User: The target is a DUF2188 domain-containing protein from Oxalobacteraceae, possibly just one domain of it. Where does my antibody Fv sit on it?

Target: MHAYIVKTGDGYLYPFADDVSLTDKEDQAGHFLSMDEAHRVAQGRGYREGSYEVLAVEVDERRLIRQ

Starting design: VH: QVQLVQSGAEVKKPGASVKVSCKAFGYTFTDSFMHWVRQAPGQGLEWVGWINTDKGKTRYAQKFQGRVTMTRDTSISTAYMELSRLRSDDTAVYYCARIHSPSLWGFDSWGQGTMVTVSS VL: DIQMTQSPSSVSASVGDRVTIACQASQYISSFLNWYQQRPGKAPQLLIYKASNLLSGVPSRFSGSGSGTDFTLTINSLQPEDFATYYCQQMLESPATFGGGTKLEIK

The predicted pose of the binder on its target:
């Protein structure tokens, strides 16, 4: 099973409702359910097409369990 | 187990400042942002801001700009929120919270809360 | 800012009842909507993420639905431990905002 993350020149989109919350840690990047969702959120936050990448990642099931 | 342990209740007069601490256990403190959320008695939840615990960068809700300062000490895995020029409508429980799982997009770990009472 | 409107603000129900709580966003939020449960004197706990996904360990009597602007939380066969306050929260656009809450009380 995989999800999608958004990588920009300034870091990865963090899984929060914030246009400036970026992490340089790939494993902390917010997961999107589809490429389309990832693109829409990135563009809605002001990133132009070509200024970011959408990457596929494997979902770690331990992160779905509440701690 | 992940646990966020906050400092004890505070009683303050209007105009004073308060500093609440949140110590993290069971995970690498610098791996996720620390958020602060408050709740006035009998009221709903209100996001205050976040701190990137690794880099120290902060963002505050506009309502708190100029009155809130978030800091951290990575050597003791502790985040702080300081609120100045307190007024009676700052009376609330203040929670620290984090997003552990990047798939959830939600606050999946919370401190126990710190009651701050501002009264004359 | 995206306003989150919950209804009702409170509801009285009996054990075994079915309860539905509504949450409406002032703008389109896709499915970036969470539900939290808060028991008296306790921190909120995340129940449902991205509108309809139940966290592992949350009882299956809880379900979420909706997309866009209109969302619901449903509790089937209410149990004594479900008497709490429920909050929705949008996570699409800054600032993250919560609904006003729905207090679920025993009748």
């Amino acid at each position: 099973m995989h999800a999608y993350i958004v990588k920009t020149g300034d870091g990865y989109l963090y899984p929060f409702a914030d246009d400036v919350s970026l992490t340089d840690k790939e494993d902390q990047a917010g997961h999107f359910l589809s490429m389309d969702e990832a693109h829409r959120v990135a563009q809605g936050r002001g990133y132009r097409e070509g200024s970011y990448e959408v990457l596929a990642v494997e979902v770690d099931e331990r992160r779905l369990i509440r701690q | 187990q992940v646990q966020l342990v906050q400092s004890g209740a505070e009683v303050k007069k209007p105009g004073a400042s308060v500093k609440v601490s949140c110590k993290a256990f069971g995970y690498t403190f610098t791996d996720s942002f620390m958020h602060w959320v408050r709740q006035a008695p009998g009221q709903g939840l209100e996001w205050v801001g976040w701190i990137n615990t690794d880099k120290g960068k902060t963002r505050y809700a506009q309502k708190f700009q100029g009155r809130v300062t978030m800091t951290r000490d990575t050597s003791i895995s502790t985040a702080y929120m300081e609120l100045s020029r307190l007024r009676s409508d700052d009376t609330a429980v203040y929670y620290c919270a984090r997003i552990h799982s990047p798939s959830l997009w939600g606050f999946d770990s919370w401190g126990q809360g710190t009651m701050v009472t501002v009264s004359s | 800012d995206i306003q989150m409107t919950q209804s009702p603000s409170s509801v009285s129900a009996s054990v075994g009842d079915r309860v539905t709580i509504a949450c409406q966003a002032s703008q389109y939020i896709s499915s970036f909507l969470n539900w939290y449960q808060q028991r008296p004197g306790k921190a909120p706990q995340l129940l449902i993420y991205k509108a309809s996904n139940l966290l592992s360990g949350v009882p299956s009597r809880f379900s979420g639905s909706g997309s866009g602007t209109d969302f619901t939380l449903t509790i089937n066969s209410l149990q004594p431990e479900d008497f709490a306050t429920y909050y929705c929260q949008q996570m699409l656009e800054s600032p993250a905002t919560f609904g006003g809450g729905t207090k679920l009380e025993i009748k």

Advisor: The site centres on the target loop from Y14 to K25, extending to H31, F32 and the helix bearing E37, R40 and V41. Target F16 is surrounded by heavy H35, W47, W50, I99, W105 and F107 and light M91 and A96.

Binder residues are marked heavy or light, and the rest are the target's, all numbered sequentially along each chain. Every structure, gain and loss here is a computational estimate, not a measurement.

User: What does light M91F+A96I do?

Advisor: It is predicted to be very harmful. Both CDR-L3 residues originally rest against target F16, and the variant cannot be placed reliably. Two larger side chains may crowd the space that ring occupies. The start remains the working design.

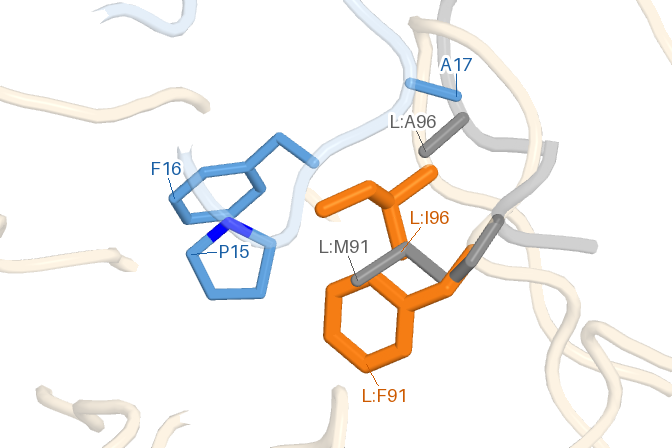
Light M91F+A96I is shown near target P15, F16 and A17, with old side chains gray, new ones orange and target residues blue. Each close-up shows one of several predicted models, with close polar atoms joined by dashes; the text counts only contacts that most of the models share.

User: And heavy K57F+H100S+W105M?

Advisor: This is far inferior by the score. Heavy K57 and H100 only graze the target, but heavy W105 in CDR-H3 lies against target P15, F16, G30 and F32 and hydrogen-bonds to the H31 backbone. Methionine lacks both the broad ring and its hydrogen-bond donor. That is a plausible cause, though there is no dependable pose to check.

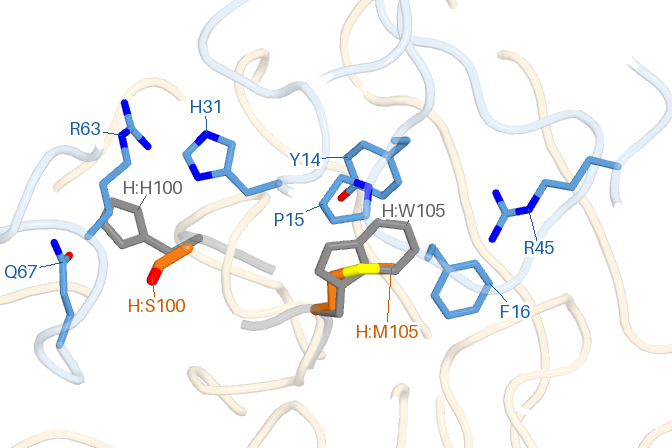
Heavy W105M+H100S is overlaid on the earlier pose near target P15, F16, H31 and R63.

User: How does light L92D+E93G fare?

Advisor: It is predicted to improve binding and becomes the working design. In CDR-L3, light L92 has a backbone hydrogen bond to target R45, whereas the aspartate forms a salt bridge with R40. Light position 93 only brushes target A17 either way.

Nearby, light Y28 gains contact with target R40 and light S30 hydrogen-bonds to E37, while light K50 loses its E37 salt bridge. The backbone bond to target A17 passes from light S94 to light A96. Pairing an acid with R40 probably helps, but the edits are not separated.

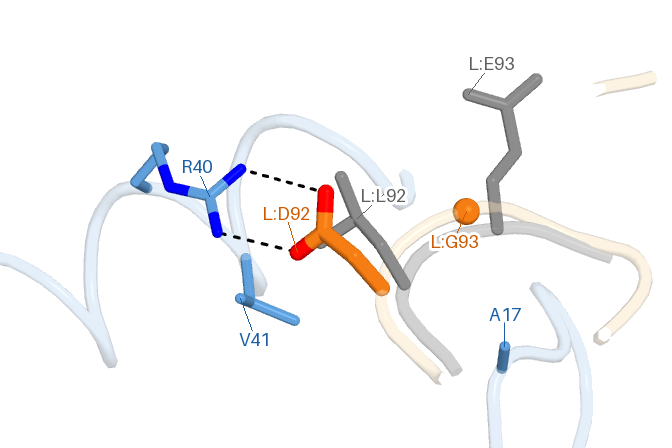
Light L92D+E93G is shown with target A17, R40 and V41.

User: From there, what about heavy L104N with light D92E?

Advisor: The pair is predicted to impair binding severely. Heavy L104 in CDR-H3 touches target L64, a hydrophobic partner less suited to asparagine. Glutamate keeps the charge of light D92, but its extra length may misalign the R40 salt bridge. The variant's placement is uncertain, so either could be responsible.

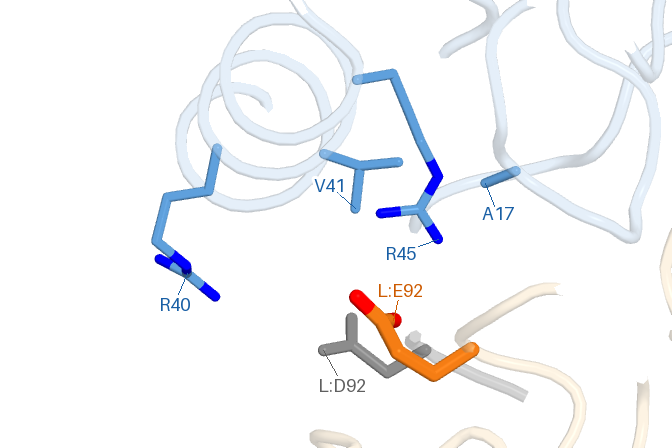
Light D92E appears beside target A17, R40, V41 and R45.

User: What comes of heavy D31H+H100N with light Y28E?

Advisor: By the score, it is much inferior. The two heavy residues only skim the target, while light Y28 in CDR-L1 leans on R40. Glutamate might seem a natural partner for arginine, but it gives up the ring's surface. No trustworthy pose emerges to settle the cause.

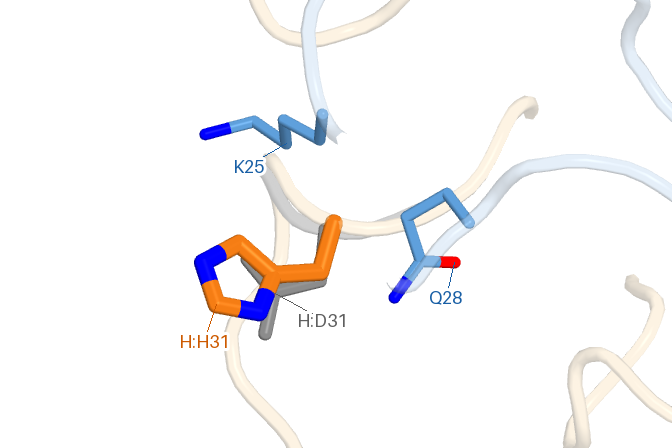
Heavy D31H is laid onto the earlier pose beside target K25 and Q28.

User: Suppose the step is heavy L104I with light F32Y+S94T.

Advisor: That is predicted to be strongly harmful. Heavy I104 still meets target L64, and light T94 keeps D18 while adding A17 and a hydrogen bond to the D19 backbone. However, light F32 in CDR-L1 fits against target F32, E37 and V41, where tyrosine makes only glancing contact. Heavy W105 also loses target F16. The added hydroxyl may fit poorly and disturb neighbouring packing.

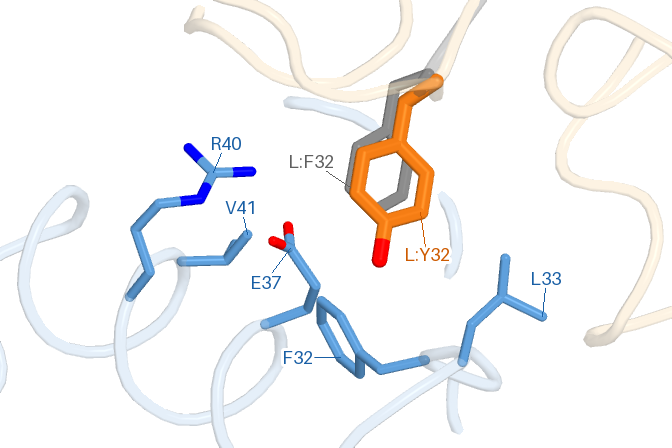
Light F32Y is shown among target F32, L33, E37, R40 and V41.

User: How about heavy S32D with light D92N+G93R?

Advisor: It comes out far inferior by the score. Neutral light N92 loses the salt bridge to target R40, and light R93 and heavy D32 hardly reach the target. Hydrogen bonds also rearrange, with heavy W50 trading target D18 for S21. Removing an acid and adding a base near the target's arginines is plausibly unfavorable.

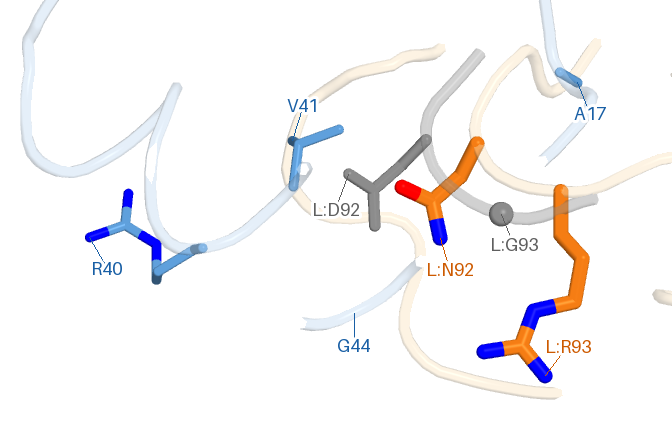
Light D92N+G93R is drawn with target A17, R40, V41 and G44.

User: What happens with heavy D31A+W105A?

Advisor: Binding is predicted to be greatly impaired. Heavy D31 in CDR-H1 is peripheral, but alanine at heavy 105 removes the ring spanning target P15, F16, G30 and F32. Both variants lacking this tryptophan have no reliable pose, which suggests it is an anchor, although neither changes it alone.

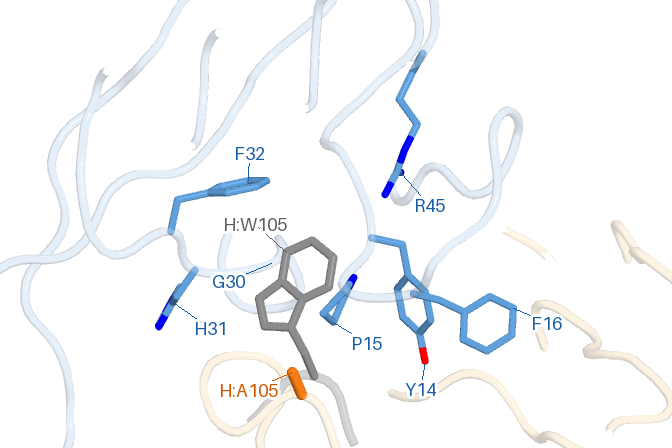
Heavy W105A is superimposed on the earlier pose near target P15, F16, G30, H31 and F32.

User: And heavy P102G+S109D?

Advisor: This step is predicted to be highly harmful. Heavy P102 in CDR-H3 sits against target H31, and their backbones share a hydrogen bond; heavy S109 scarcely meets Q67. Glycine may loosen a loop that proline holds in shape, though the new contacts cannot be read with confidence.

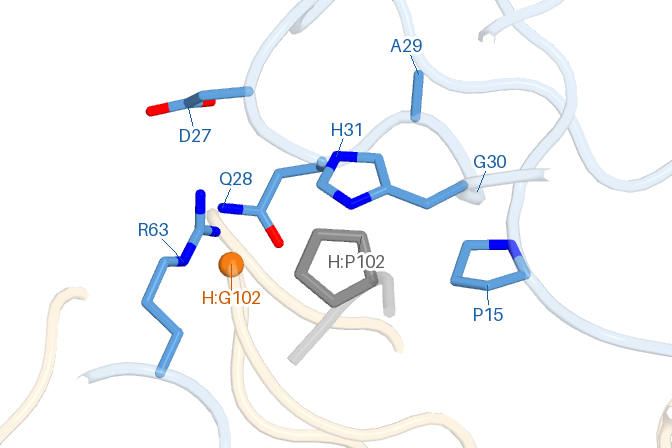
Heavy P102G is overlaid on the earlier pose near target Q28, G30 and H31.

User: Where does light D92Y+S94T land?

Advisor: It is inferior by the score, though not drastically. Light Y92 exchanges the R40 salt bridge for contact with target V41, and light T94 extends from target D18 to A17 and D19. Target E37 regains light K50 but loses light S30. The extra packing apparently does not repay the lost charge pair at R40.

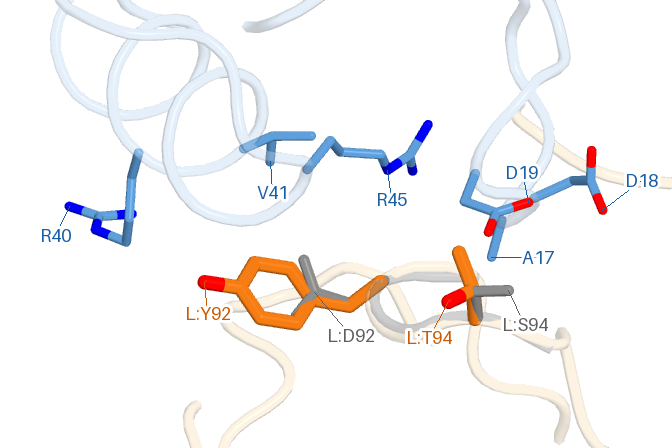
Light D92Y+S94T appears with target A17, D18, D19, R40 and V41.

User: What about heavy D31S+L104Y?

Advisor: It is predicted to impair binding sharply. Heavy D31 only brushes target K25 and Q28, while tyrosine may be too bulky where heavy L104 meets L64. Without a credible pose, that remains a guess.

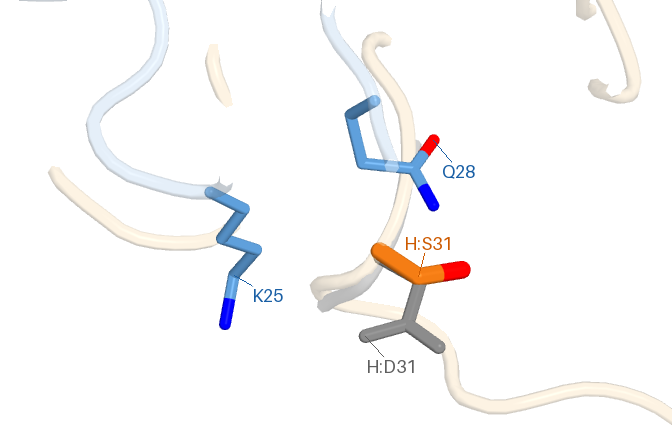
Heavy D31S is placed on the earlier pose next to target K25 and Q28.

User: How does heavy T30Q+D31Q+K55N compare?

Advisor: It is far inferior to the working design by the score. The two CDR-H1 residues lie at the fringe near target K25, and heavy K55 in CDR-H2 forms a salt bridge with D24. Neutral amides would weaken the charge matching along this edge, but the variant's position is unresolved.

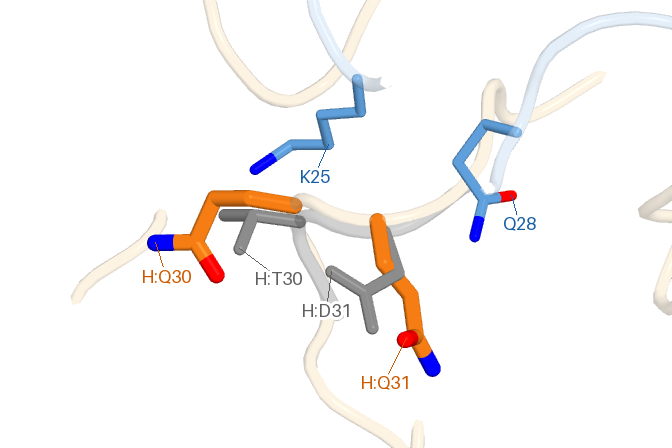
Heavy T30Q+D31Q is laid over the earlier pose by target K25 and Q28.

User: What does heavy S103T with light S30Y+S56V do?

Advisor: It is predicted to be helpful, and all three edits join the working design. Heavy T103 keeps serine's hydrogen bond and packing with target H31 and, with an extra methyl group, also reaches L64. Light Y30 gives up a hydrogen bond to target E37 and takes over from light Y28 against R40. In CDR-L2, light V56 retains target I65, adds L64, and makes backbone hydrogen bonds with L64 and R66.

Light K50 recovers its E37 salt bridge, while backbone bonds from heavy F33 to target Y14 and light A96 to A17 disappear. Better hydrophobic coverage of L64 may explain the net gain.

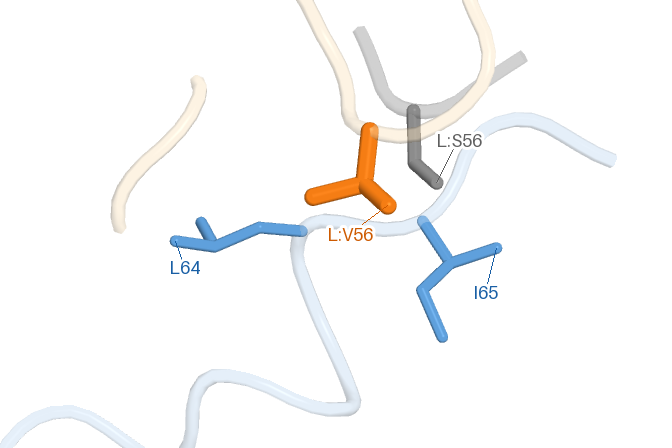
Light S56V is shown beside target L64 and I65.

User: And heavy F33M+T103S+F107Y on that design?

Advisor: The combination is predicted to be very harmful. Heavy M33 preserves contact with target Y14 and S21 and restores the backbone bond to Y14. Heavy S103 keeps target H31 but loses L64, and heavy Y107 barely reaches F16, which the phenylalanine presses against. Those two hydrophobic losses are the likelier causes.

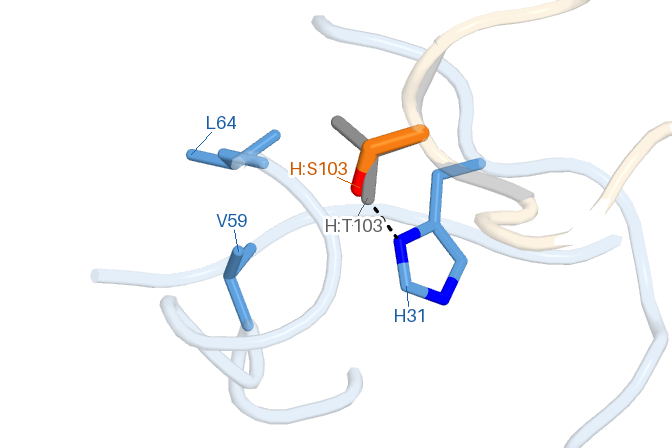
Heavy T103S is drawn with target H31, V59 and L64.

User: What is the result of heavy R59Y with light S94M+A96F?

Advisor: The score makes it greatly inferior. Beforehand, heavy R59 lies along target D18 and V20, light S94 meets D18, and light A96 meets F16. Afterwards there is no convincing placement. Both steps that enlarge light A96 fare badly, consistent with limited room beside F16, though other edits accompany each.

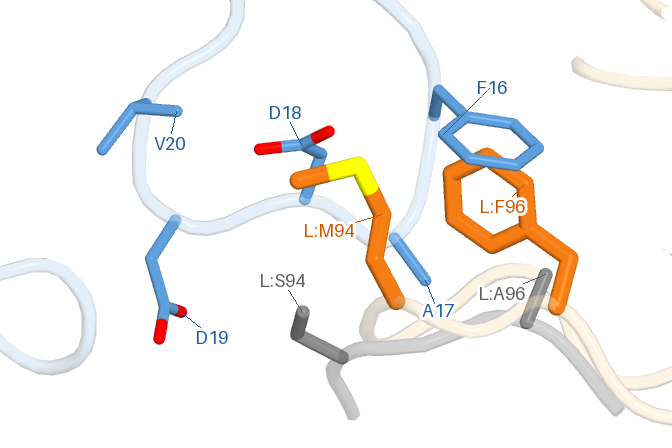
Light S94M+A96F is overlaid on the earlier pose along target F16 to V20.

User: How about heavy T53A+S101E with light Y49F?

Advisor: This is superior by the score and is carried forward. Heavy S101 touches target R63 and hydrogen-bonds to its backbone; glutamate instead pairs with its positive charge and lies against L64. In the framework, light Y49 only grazes target L64, while the less polar phenylalanine settles on I65. Heavy position 53 has no consistent contact either way.

Light L54 gains packing and a backbone bond with target R66, and light V56 reaches R63. In exchange, heavy L104 leaves target L64, light L55 leaves R66, and light K50 loses its bond to H31. The gain may reflect a better fit to this basic and hydrophobic stretch.

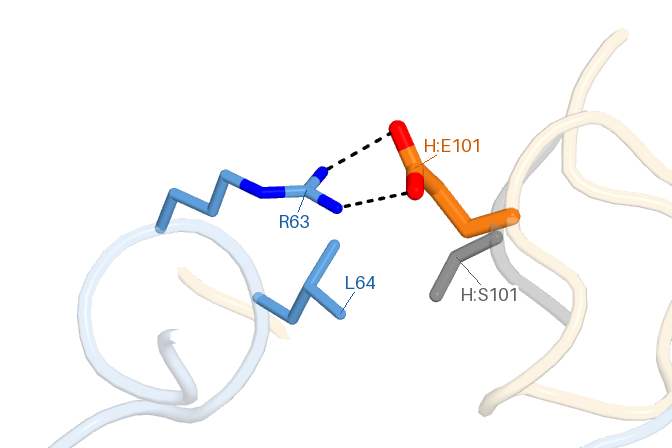
Heavy S101E appears next to target R63 and L64.

User: What follows from heavy E101S with light F49Y+M91A?

Advisor: It is predicted to impair binding substantially. Heavy S101 loses the R63 salt bridge and all steady contact, light Y49 moves from target I65 to L64, and light A91 hardly touches F16. The pose shifts, and heavy W47 and W50 also lose target F16. Shortening the methionine may undermine that pocket, but its effect is mixed with the two reversions.

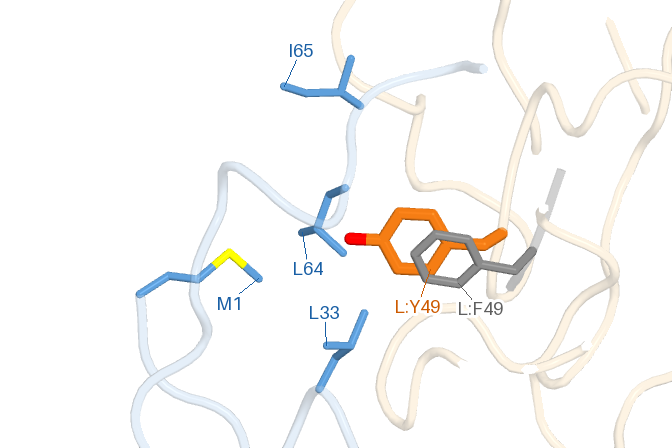
Light F49Y is shown with target M1, L33, L64 and I65.

User: Which design is best overall?

Advisor: It is the working design carrying heavy T53A+S101E+S103T and light S30Y+Y49F+S56V+L92D+E93G. It is far superior to the start by the score, and its interface is confidently predicted.

Final design: VH: QVQLVQSGAEVKKPGASVKVSCKAFGYTFTDSFMHWVRQAPGQGLEWVGWINADKGKTRYAQKFQGRVTMTRDTSISTAYMELSRLRSDDTAVYYCARIHEPTLWGFDSWGQGTMVTVSS VL: DIQMTQSPSSVSASVGDRVTIACQASQYIYSFLNWYQQRPGKAPQLLIFKASNLLVGVPSRFSGSGSGTDFTLTINSLQPEDFATYYCQQMDGSPATFGGGTKLEIK

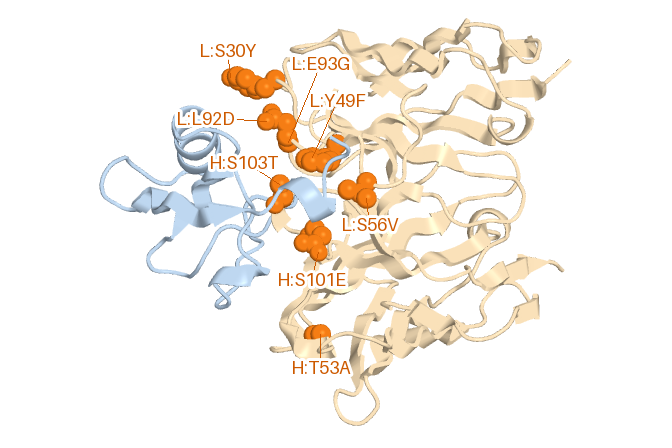
The whole final complex shows the target in pale blue and the binder in pale orange, with side chains changed from the start as orange spheres.

User: So what does this target want from a binder?

Advisor: The predictions favor a snug, largely hydrophobic pocket for target F16, built from heavy H35, W47, W50, I99, W105 and F107, with methionine at light 91 and a small residue at light 96. Beside it, they favor rigid heavy P102 and hydrogen-bonding heavy T103 at target H31, and light F32 against the helix.

Around that core, they favor complementary charges: light D92 with target R40, heavy E101 with R63, heavy D54 with K25, heavy K55 with D24, heavy R59 with D18 and D19, and light K50 with E37. Light Y30 adds a ring against target R40, while nonpolar light F49 and V56 cover the L64 and I65 patch.

Because the edits come in groups, individual preferences are inferences. With that caution, the predictions argue against crowding or hollowing the F16 pocket, replacing heavy W105 or P102, adding hydroxyls to light F32 or heavy F107, and giving up the aspartate at light 92.